# Recognition of a Mixed Polar and Hydrophobic Surface on TsaB

A site that combines exposed hydrophobic groups, hydroxyls and positive charges poses a problem of balance: a binder must cover the nonpolar surface while compensating any polar group that it strips of water. Here the site belongs to TsaB from Candidatus Kuenenbacteria, the dimerization subunit of the tRNA threonylcarbamoyltransferase complex, and the partner is an 81-residue minibinder. All structures and effects on binding come from computed models of the complex, not from measurement.

Target sequence: MILFINTASSENITLALLDGKGEILVKKKIAAKYKQSEKLLVGIDRLMGGRKNLKKLIGIIAVKGPGSFTALRIGITTANTMAFGLRIPVVGVTDGLLEKLIKEGVSNLKKAKVGNYVMPEYGAEPNITTKKQ

Starting binder: MLKITLERDGDTAKIYLNDGKQTLEIPLKLGDKEFEKLKEVAVENADDPDEKLDEMLDRVLKIIKELIEIMEKEEEKKEKQ

A model of the two together, with the target as the first chain:
Amino acid sequence: MILFINTASSENITLALLDGKGEILVKKKIAAKYKQSEKLLVGIDRLMGGRKNLKKLIGIIAVKGPGSFTALRIGITTANTMAFGLRIPVVGVTDGLLEKLIKEGVSNLKKAKVGNYVMPEYGAEPNITTKKQ
Amino acid sequence: MLKITLERDGDTAKIYLNDGKQTLEIPLKLGDKEFEKLKEVAVENADDPDEKLDEMLDRVLKIIKELIEIMEKEEEKKEKQ
């Protein structure tokens, strides 16, 4: 199974569970304005039908942008750290229509190696997050 | 074995997760309260000799929870400036 995570919007979390071919088994959209940290892991747990089923994952797809910088970081950090703990590949995709993102992500997973991680999209236009640090 | 390393420089920090085969680096912006909490989580979840996947997942999920709470508070600080 493949887990898809999209936190590009600060308003919503979109989660999907896919088969190995990329067909959607379950999809969930969670209203999460400023509560993404609270709702993301609970949402994944419910989507999977229990924490024990995380071991059935063979890859993770995370949206890396464009979108809210902090919201994206929450989703990316969750995806990367889960992939680390599960020792599975994780790949990034650029926000768009769900079916396109899934196709891109599944294709990227075929090339992916364990130990590589998703980075926020630095090549995108400057984000509204104030990164002048 | 899960090794957790923390580095801090002013209001920025990095957490490194290493299992002997891979390293994940996570940069953060945080204050003193958040850093002390992250240290507690790191100490509680590091240096476990148990190689069972179930216990590794439990530790990783606790770490994720703390990290994403820190990132959300980072955004709150920006709004108050």

Each variant is compared with the parent sequence, the best design up to that point. Substitutions are always in the binder, and three-letter residue names belong to the target unless assigned to the binder.

## The binder's strands and second helix

The first variant changes leucine 17 to tyrosine, asparagine 18 to glutamate, aspartate 19 to phenylalanine and isoleucine 64 to lysine. The first three border Phe84, with the aspartate also paired to Arg87, while the isoleucine lies against Leu41, Thr78, Thr81 and Met82. Computed binding goes down sharply, and no reliable complex emerges. Burying a lysine and losing a salt bridge are both plausible costs.

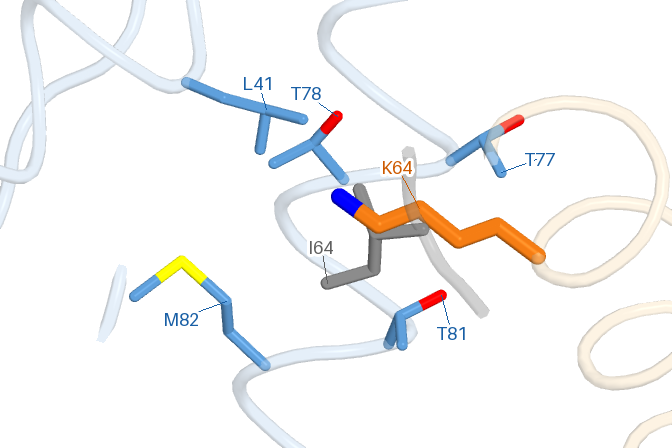
Isoleucine 64 to lysine near Leu41, Thr78, Thr81 and Met82, with the old side chain gray, the new one orange and target residues blue. The close-ups each come from a single predicted structure, whose polar contacts are dashed; the text follows the consensus of the predictions, so the two can differ.

Leucine 2 to methionine and leucine 17 to glutamine alter neighbors of Phe84. They come with glutamate 72 to leucine, at a position hydrogen bonded to Gln36 and Ser37, and glutamate 75 to glutamine, beside Thr70. The calculation strongly disfavors this set and leaves its placement uncertain. A leucine side chain cannot accept hydrogen bonds, which may contribute.

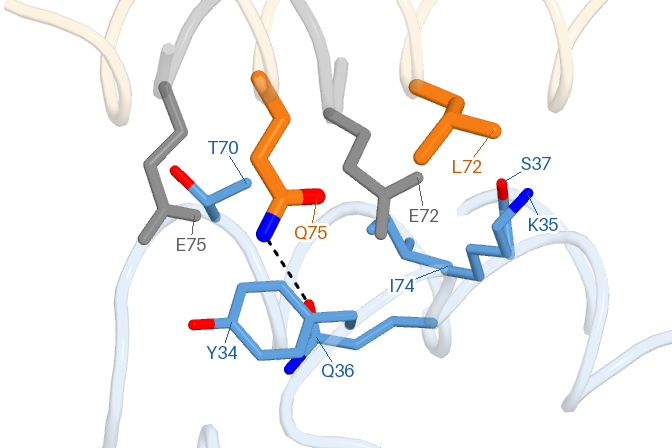
Glutamate 72 to leucine and glutamate 75 to glutamine, near Gln36, Ser37 and Thr70.

Leucine 24 to alanine shortens a side chain spanning Asn80, Thr81, Phe84 and Tyr117, and leucine 57 to tyrosine enlarges one against Leu86. Threonine 23 to isoleucine and glutamate 69 to aspartate affect marginal contacts with Tyr117 and Ser37. The variant is predicted to diminish binding greatly. No dependable model shows why, though a cavity at 24 and crowding at 57 are possible.

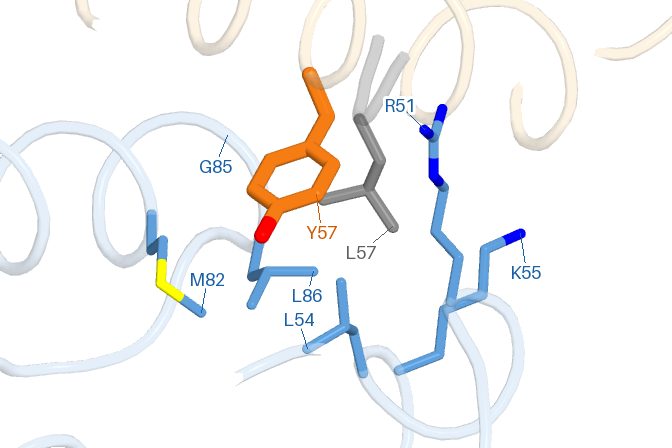
Leucine 57 to tyrosine, near Lys55, Gly85 and Leu86.

## The polar margins

Leucine 53 to isoleucine, valine 60 to isoleucine and glutamate 72 to aspartate modify contacts with Lys55, Thr81 and the Lys35–Ser37 segment, respectively; lysine 78 to arginine has no steady partner. Computed binding holds about level, and the parent sequence stays. Position 53 now meets Leu86, position 60 extends to Phe84 and Gly85, and the aspartate bonds to Ser37. The shorter carboxylate apparently preserves enough of the polar contact.

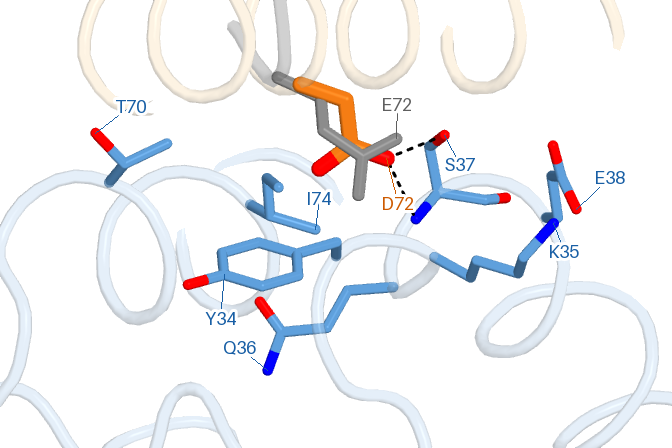
Glutamate 72 to aspartate beside Lys35, Gln36 and Ser37.

Glutamate 72 to lysine reverses the charge facing Gln36 and Ser37. It accompanies valine 60 to tryptophan over Thr81, aspartate 54 to glutamate opposite Lys55, and lysine 29 to histidine, which grazes Gln133. Predicted binding falls steeply, with no trustworthy arrangement of the chains. Lysine cannot stand in for an acceptor, and tryptophan may exceed the available room.

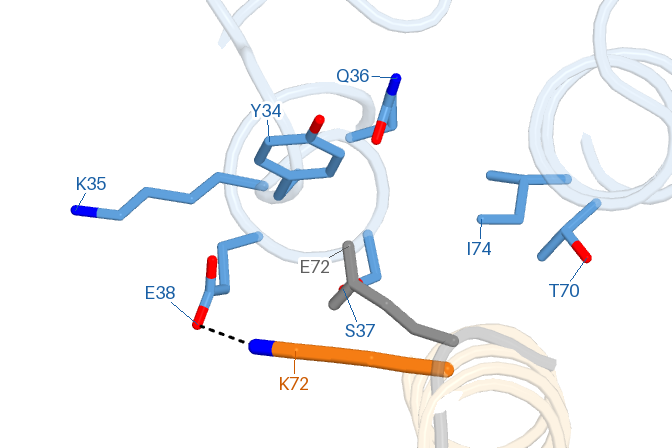
Glutamate 72 to lysine beside Lys35, Gln36 and Ser37.

Glutamine 22 to arginine replaces a hydrogen-bond partner of Tyr117 and the Phe84 backbone, and leucine 61 to alanine trims a contact with Arg51. Also included are glutamate 75 to aspartate beside Thr70 and glutamate 79 to arginine, loosely near Tyr34. The combination is heavily disfavored by the calculation and cannot be placed reliably. Added positive charge may suit this basic surface poorly.

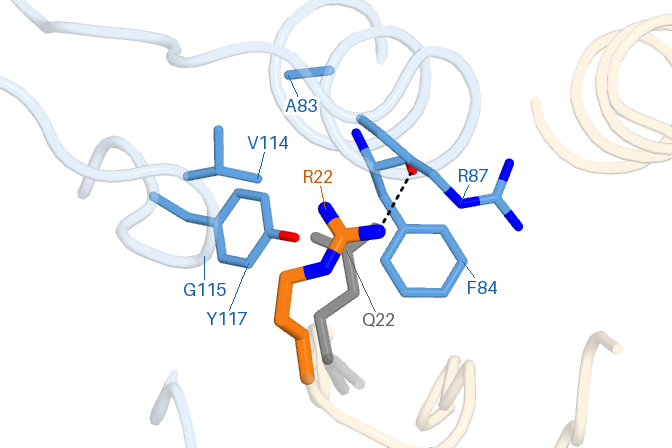
Glutamine 22 to arginine near Phe84, Arg87 and Tyr117.

## The threonine face and its Ser37 border

Isoleucine 64 to leucine and leucine 67 to isoleucine exchange isomers, the former against Leu41, Thr78, Thr81 and Met82, the latter against Thr77. The pair is predicted to boost binding and becomes the parent sequence. The new leucine trades Met82 for Thr77, from which position 67 largely withdraws, and the binder's Val60 and Lys65 reach Phe84 and Leu41. Altered branching probably seats the helix better, although neither substitution is tested alone.

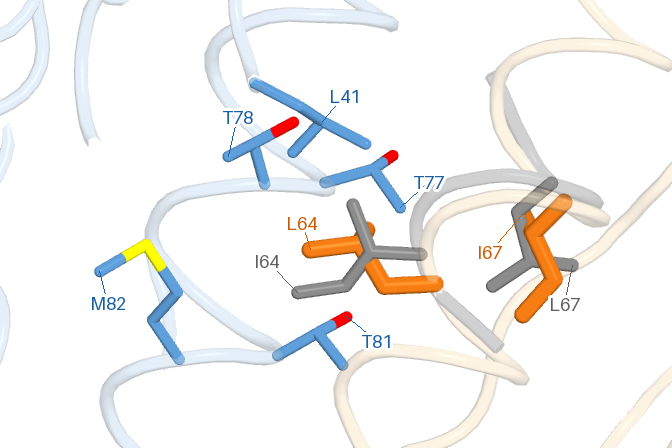
Isoleucine 64 to leucine and leucine 67 to isoleucine, facing Leu41, Thr77, Thr78, Thr81 and Met82.

Leucine 28 to glutamate and glutamate 69 to arginine change faint contacts with Arg73 and Ser37. With them come leucine 61 to alanine, against Arg51, and glutamate 72 to aspartate, at the hydrogen bonds to Lys35 through Ser37. Computed binding drops far, and the binder's position is unresolved. Since aspartate 72 is tolerated earlier, suspicion leans toward the others, including the recurring alanine 61.

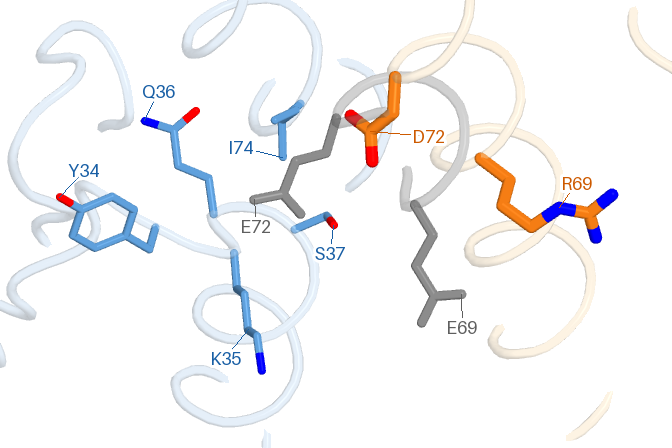
Glutamate 72 to aspartate and glutamate 69 to arginine, near Lys35, Gln36 and Ser37.

Lysine 65 to glutamine and glutamate 69 to lysine involve residues that rest on Leu41 and brush Ser37, respectively. The calculation is essentially indifferent, so neither is kept. The glutamine retains Leu41 and adds a hydrogen bond to the Ser37 backbone, while position 69 remains peripheral. An exposed hydrogen bond may merely replace one to water.

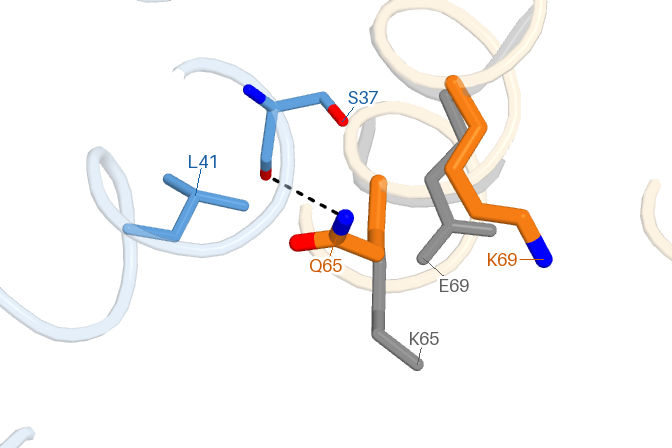
Lysine 65 to glutamine and glutamate 69 to lysine, near Ser37 and Leu41.

Another variant combines leucine 24 to phenylalanine, in the patch around Phe84; aspartate 58 to threonine, at the Arg51 salt bridge; isoleucine 68 to methionine, against Ser37, Leu41, Ile74 and Thr77; and glutamate 72 to leucine, facing Lys35 through Ser37. Binding is predicted to diminish severely, with no credible complex. Removing carboxylates from their partners is one likely burden.

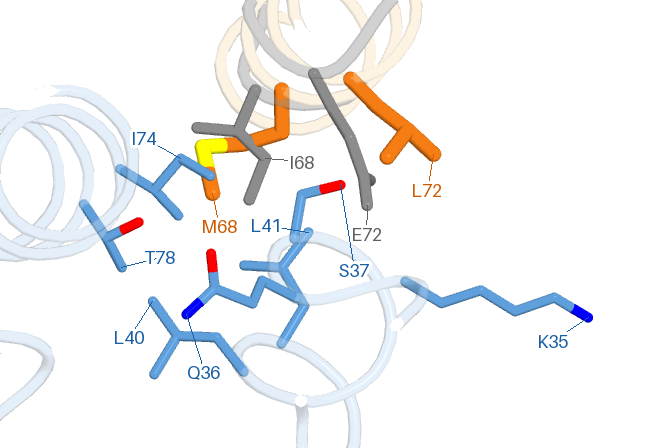
Isoleucine 68 to methionine and glutamate 72 to leucine, near Gln36, Ser37, Leu41 and Ile74.

## Around Phe84

Leucine 17 to phenylalanine alters a contact with Phe84, while lysine 21 to glutamate, valine 43 to serine and lysine 73 to glutamate involve no steady target contacts. Computed binding goes up, and all four enter the parent sequence. The new ring lies against Phe84, and the binder's Glu72 gains packing on Gln36, although some contacts with Gly85 and Leu54 lapse. Aromatic packing may help, as may greater negative charge near a basic site; their shares cannot be separated.

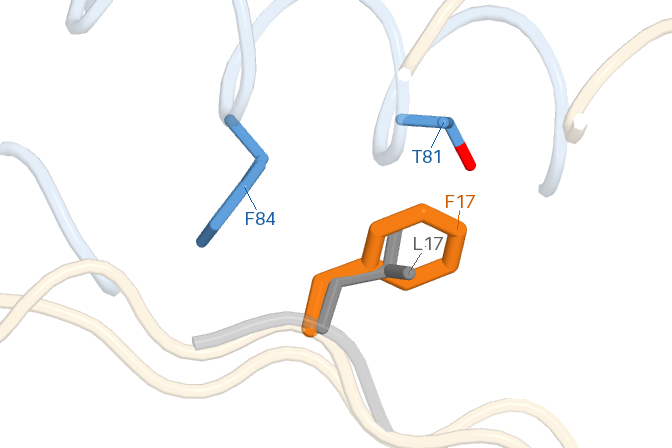
Leucine 17 to phenylalanine, near Thr81 and Phe84.

Glutamine 22 to asparagine shortens the amide bonded to Phe84 and Tyr117, and leucine 28 to valine shrinks a distant neighbor of Arg73. Predicted binding hardly moves, and the parent sequence stands. The asparagine lies against Phe84 and Gly115 without the former hydrogen bonds, which suggests that they are dispensable.

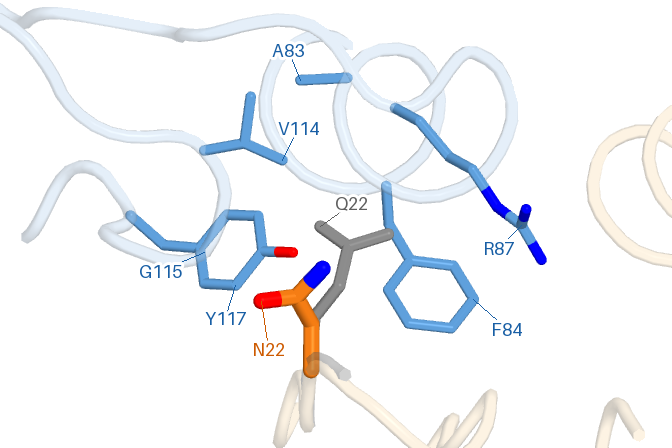
Glutamine 22 to asparagine, near Phe84, Gly115 and Tyr117.

Methionine 56 to leucine and glutamate 69 to proline affect residues that only skim Arg87 and Ser37. The calculation strongly disfavors the pair. The leucine reaches Phe84, but the binder's Gln22 loses its hydrogen bonds and its Leu57 leaves Gly85. Proline lacks the backbone NH needed within a helix, so distortion is a likelier cause than those lost bonds.

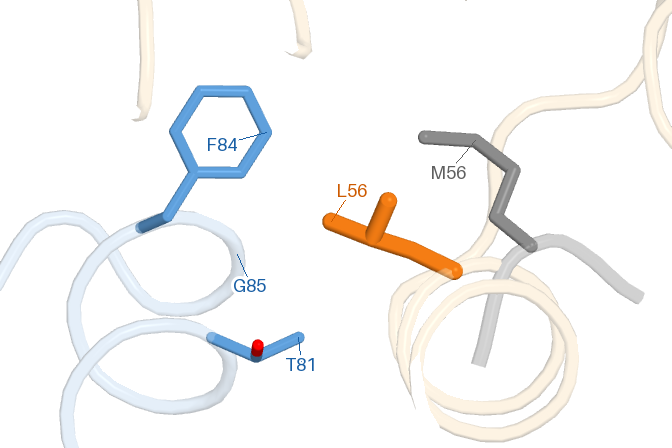
Methionine 56 to leucine near Thr81, Phe84 and Gly85, with the old binder superimposed on the new pose.

Glutamine 22 to threonine, at Phe84 and Tyr117, is joined by asparagine 18 to tryptophan, at the fringe of Phe84; proline 27 to tyrosine, beside Arg73 and Asn127; and leucine 57 to threonine, over Gly85 and Leu86. Computed binding goes down. Position 22 shifts to Val114 and Gly115, position 27 keeps its backbone bond to Arg73 but leaves Asn127, and the tryptophan stays marginal. Threonine 57 bonds to the Gly85 backbone, perhaps a poor exchange for leucine's nonpolar bulk.

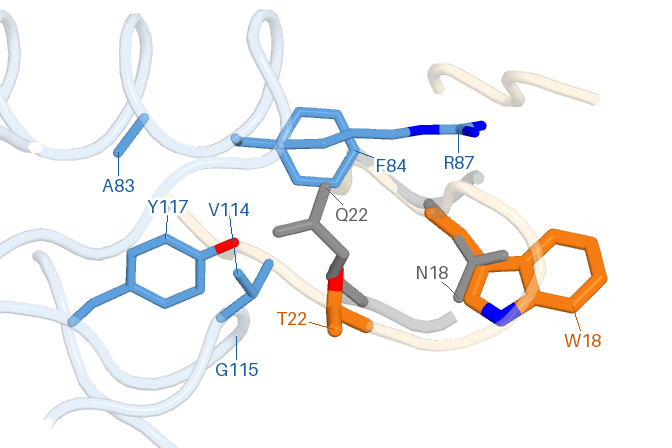
Glutamine 22 to threonine and asparagine 18 to tryptophan, near Phe84, Val114, Gly115 and Tyr117.

## Along the strands and helix, from Tyr117 to Ser37

Phenylalanine 17 to isoleucine and proline 27 to asparagine change contacts with Phe84 and with Arg73 and Asn127. Glutamate 72 to asparagine and glutamate 75 to threonine replace hydrogen-bond partners of Lys35 through Ser37 and of Thr70. A large loss of binding is predicted. The isoleucine still meets Phe84, but position 27 disengages, the Thr70 bond disappears, and asparagine 72 holds Ser37 without its backbone bonds. These polar losses probably outweigh a new salt bridge from the binder's Glu21 to Arg87.

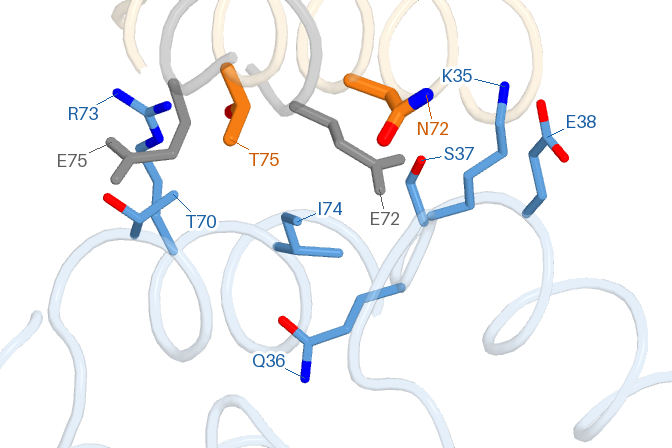
Glutamate 72 to asparagine and glutamate 75 to threonine, near Lys35, Gln36, Ser37 and Thr70.

Glutamine 22 to asparagine, at the bonds to Phe84 and Tyr117, returns with threonine 23 to isoleucine, at the edge of Tyr117. Computed binding is about unchanged, and neither is adopted. The asparagine again settles against Phe84 and Gly115, and the isoleucine seems too peripheral to matter.

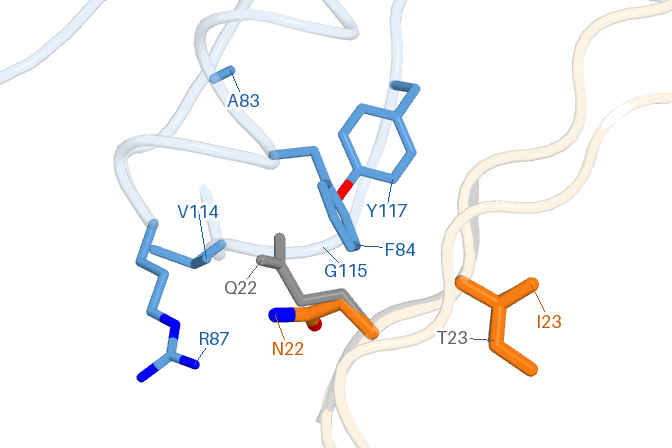
Glutamine 22 to asparagine and threonine 23 to isoleucine, near Phe84, Gly115 and Tyr117.

Threonine 23 to isoleucine is also paired with leucine 28 to valine, at positions that graze Tyr117 and Arg73. The calculation shows no real preference, leaving the parent sequence in place. Both side chains remain at the margin and presumably bury little surface.

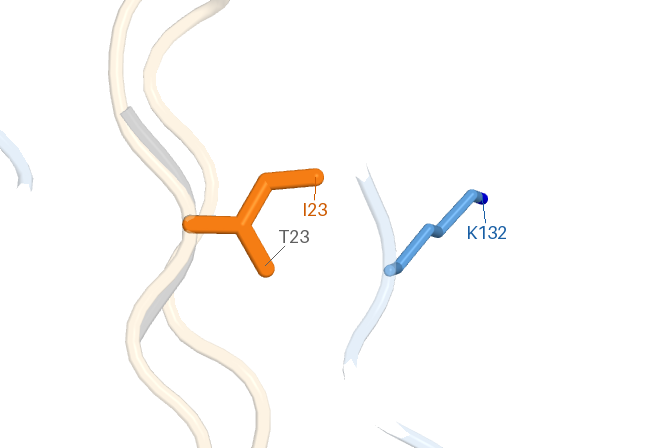
Threonine 23 to isoleucine, shown with Lys132.

Leucine 28 to phenylalanine enlarges that slight contact with Arg73, while isoleucine 68 to valine shortens a side chain against Ser37, Leu41, Ile74 and Thr77. The variant is predicted to diminish binding. The ring gains no partner, and the valine falls short of Leu41. Underfilling at 68 is a reasonable explanation, though the ring could also disturb the binder's fold.

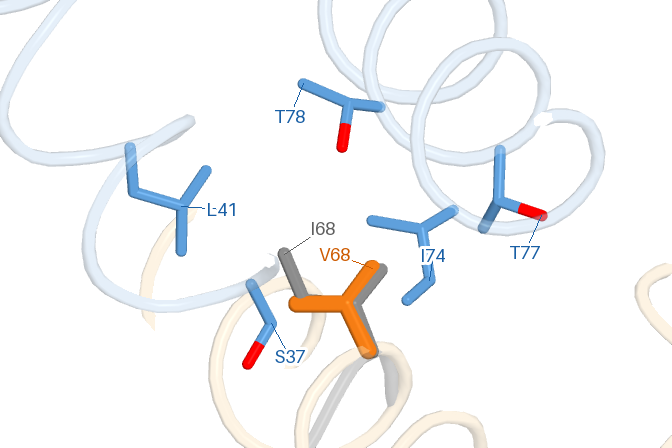
Isoleucine 68 to valine among Ser37, Leu41, Ile74 and Thr77.

Leucine 64 to tyrosine changes the residue lying on Thr77, Thr78 and Thr81, and glutamate 72 to methionine changes the one bonded to Lys35 through Ser37. Computed binding goes down markedly. The tyrosine reaches Leu41 and hydrogen bonds to Thr78, but the methionine merely rests on Ser37, and the binder's Leu61, Ile68 and Met71 lose Arg51, Leu41 and Ile74, respectively. The ring may displace the helix just as its polar anchor is removed.

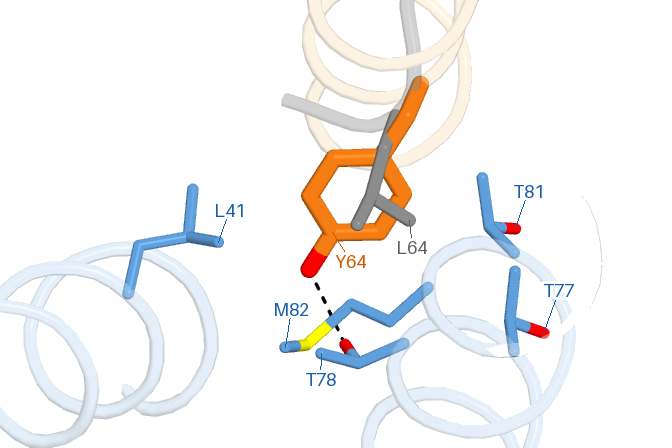
Leucine 64 to tyrosine near Leu41, Thr77, Thr78 and Thr81.

## What the surface asks of a binder

The best design carries leucine 17 to phenylalanine, lysine 21 to glutamate, valine 43 to serine, isoleucine 64 to leucine, leucine 67 to isoleucine and lysine 73 to glutamate. Its interface is modelled with confidence, and its predicted binding far exceeds that of the starting design.

Final binder: MLKITLERDGDTAKIYFNDGEQTLEIPLKLGDKEFEKLKEVASENADDPDEKLDEMLDRVLKILKEIIEIMEEEEEKKEKQ

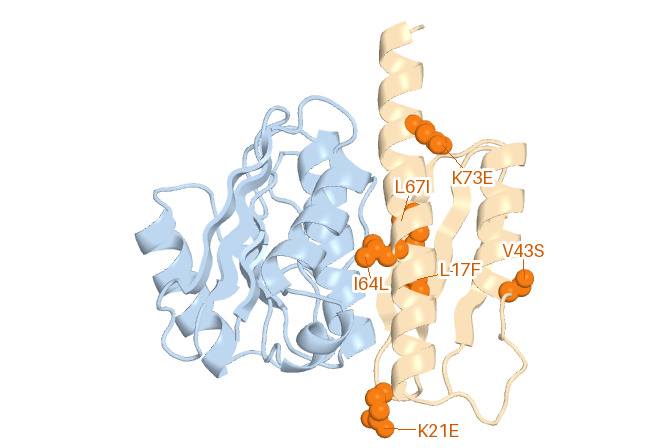
The final complex, with the target pale blue, the binder pale orange and side chains that differ from the start as orange spheres.

The predictions favor a nonpolar center of closely fitted side chains. The binder's Phe17, Leu24 and Val60 surround the target's Phe84, and the binder's Leu57 covers Gly85 and Leu86. Its Leu64, Ile68 and Met71 follow the surface formed by Leu41, Ile74, Thr77, Thr78 and Thr81, where medium-sized aliphatic groups appear best suited.

At the margins, the predictions favor carboxylates: the binder's Asp19, Asp54 and Asp58 opposite Arg87, Lys55 and Arg51, its Glu75 at Thr70, and its Glu72 at the Lys35–Ser37 backbone. Every variant lacking an acid at 72 is disfavored, although each carries other changes. Binder positions 22, 23, 28, 65 and 69 accept some substitutions without computed gain. With the same caution about combined changes, the predictions argue against charge or a large ring at 64, smaller side chains at 24, 61 and 68, replacing proline 27, and introducing proline within the binding helix.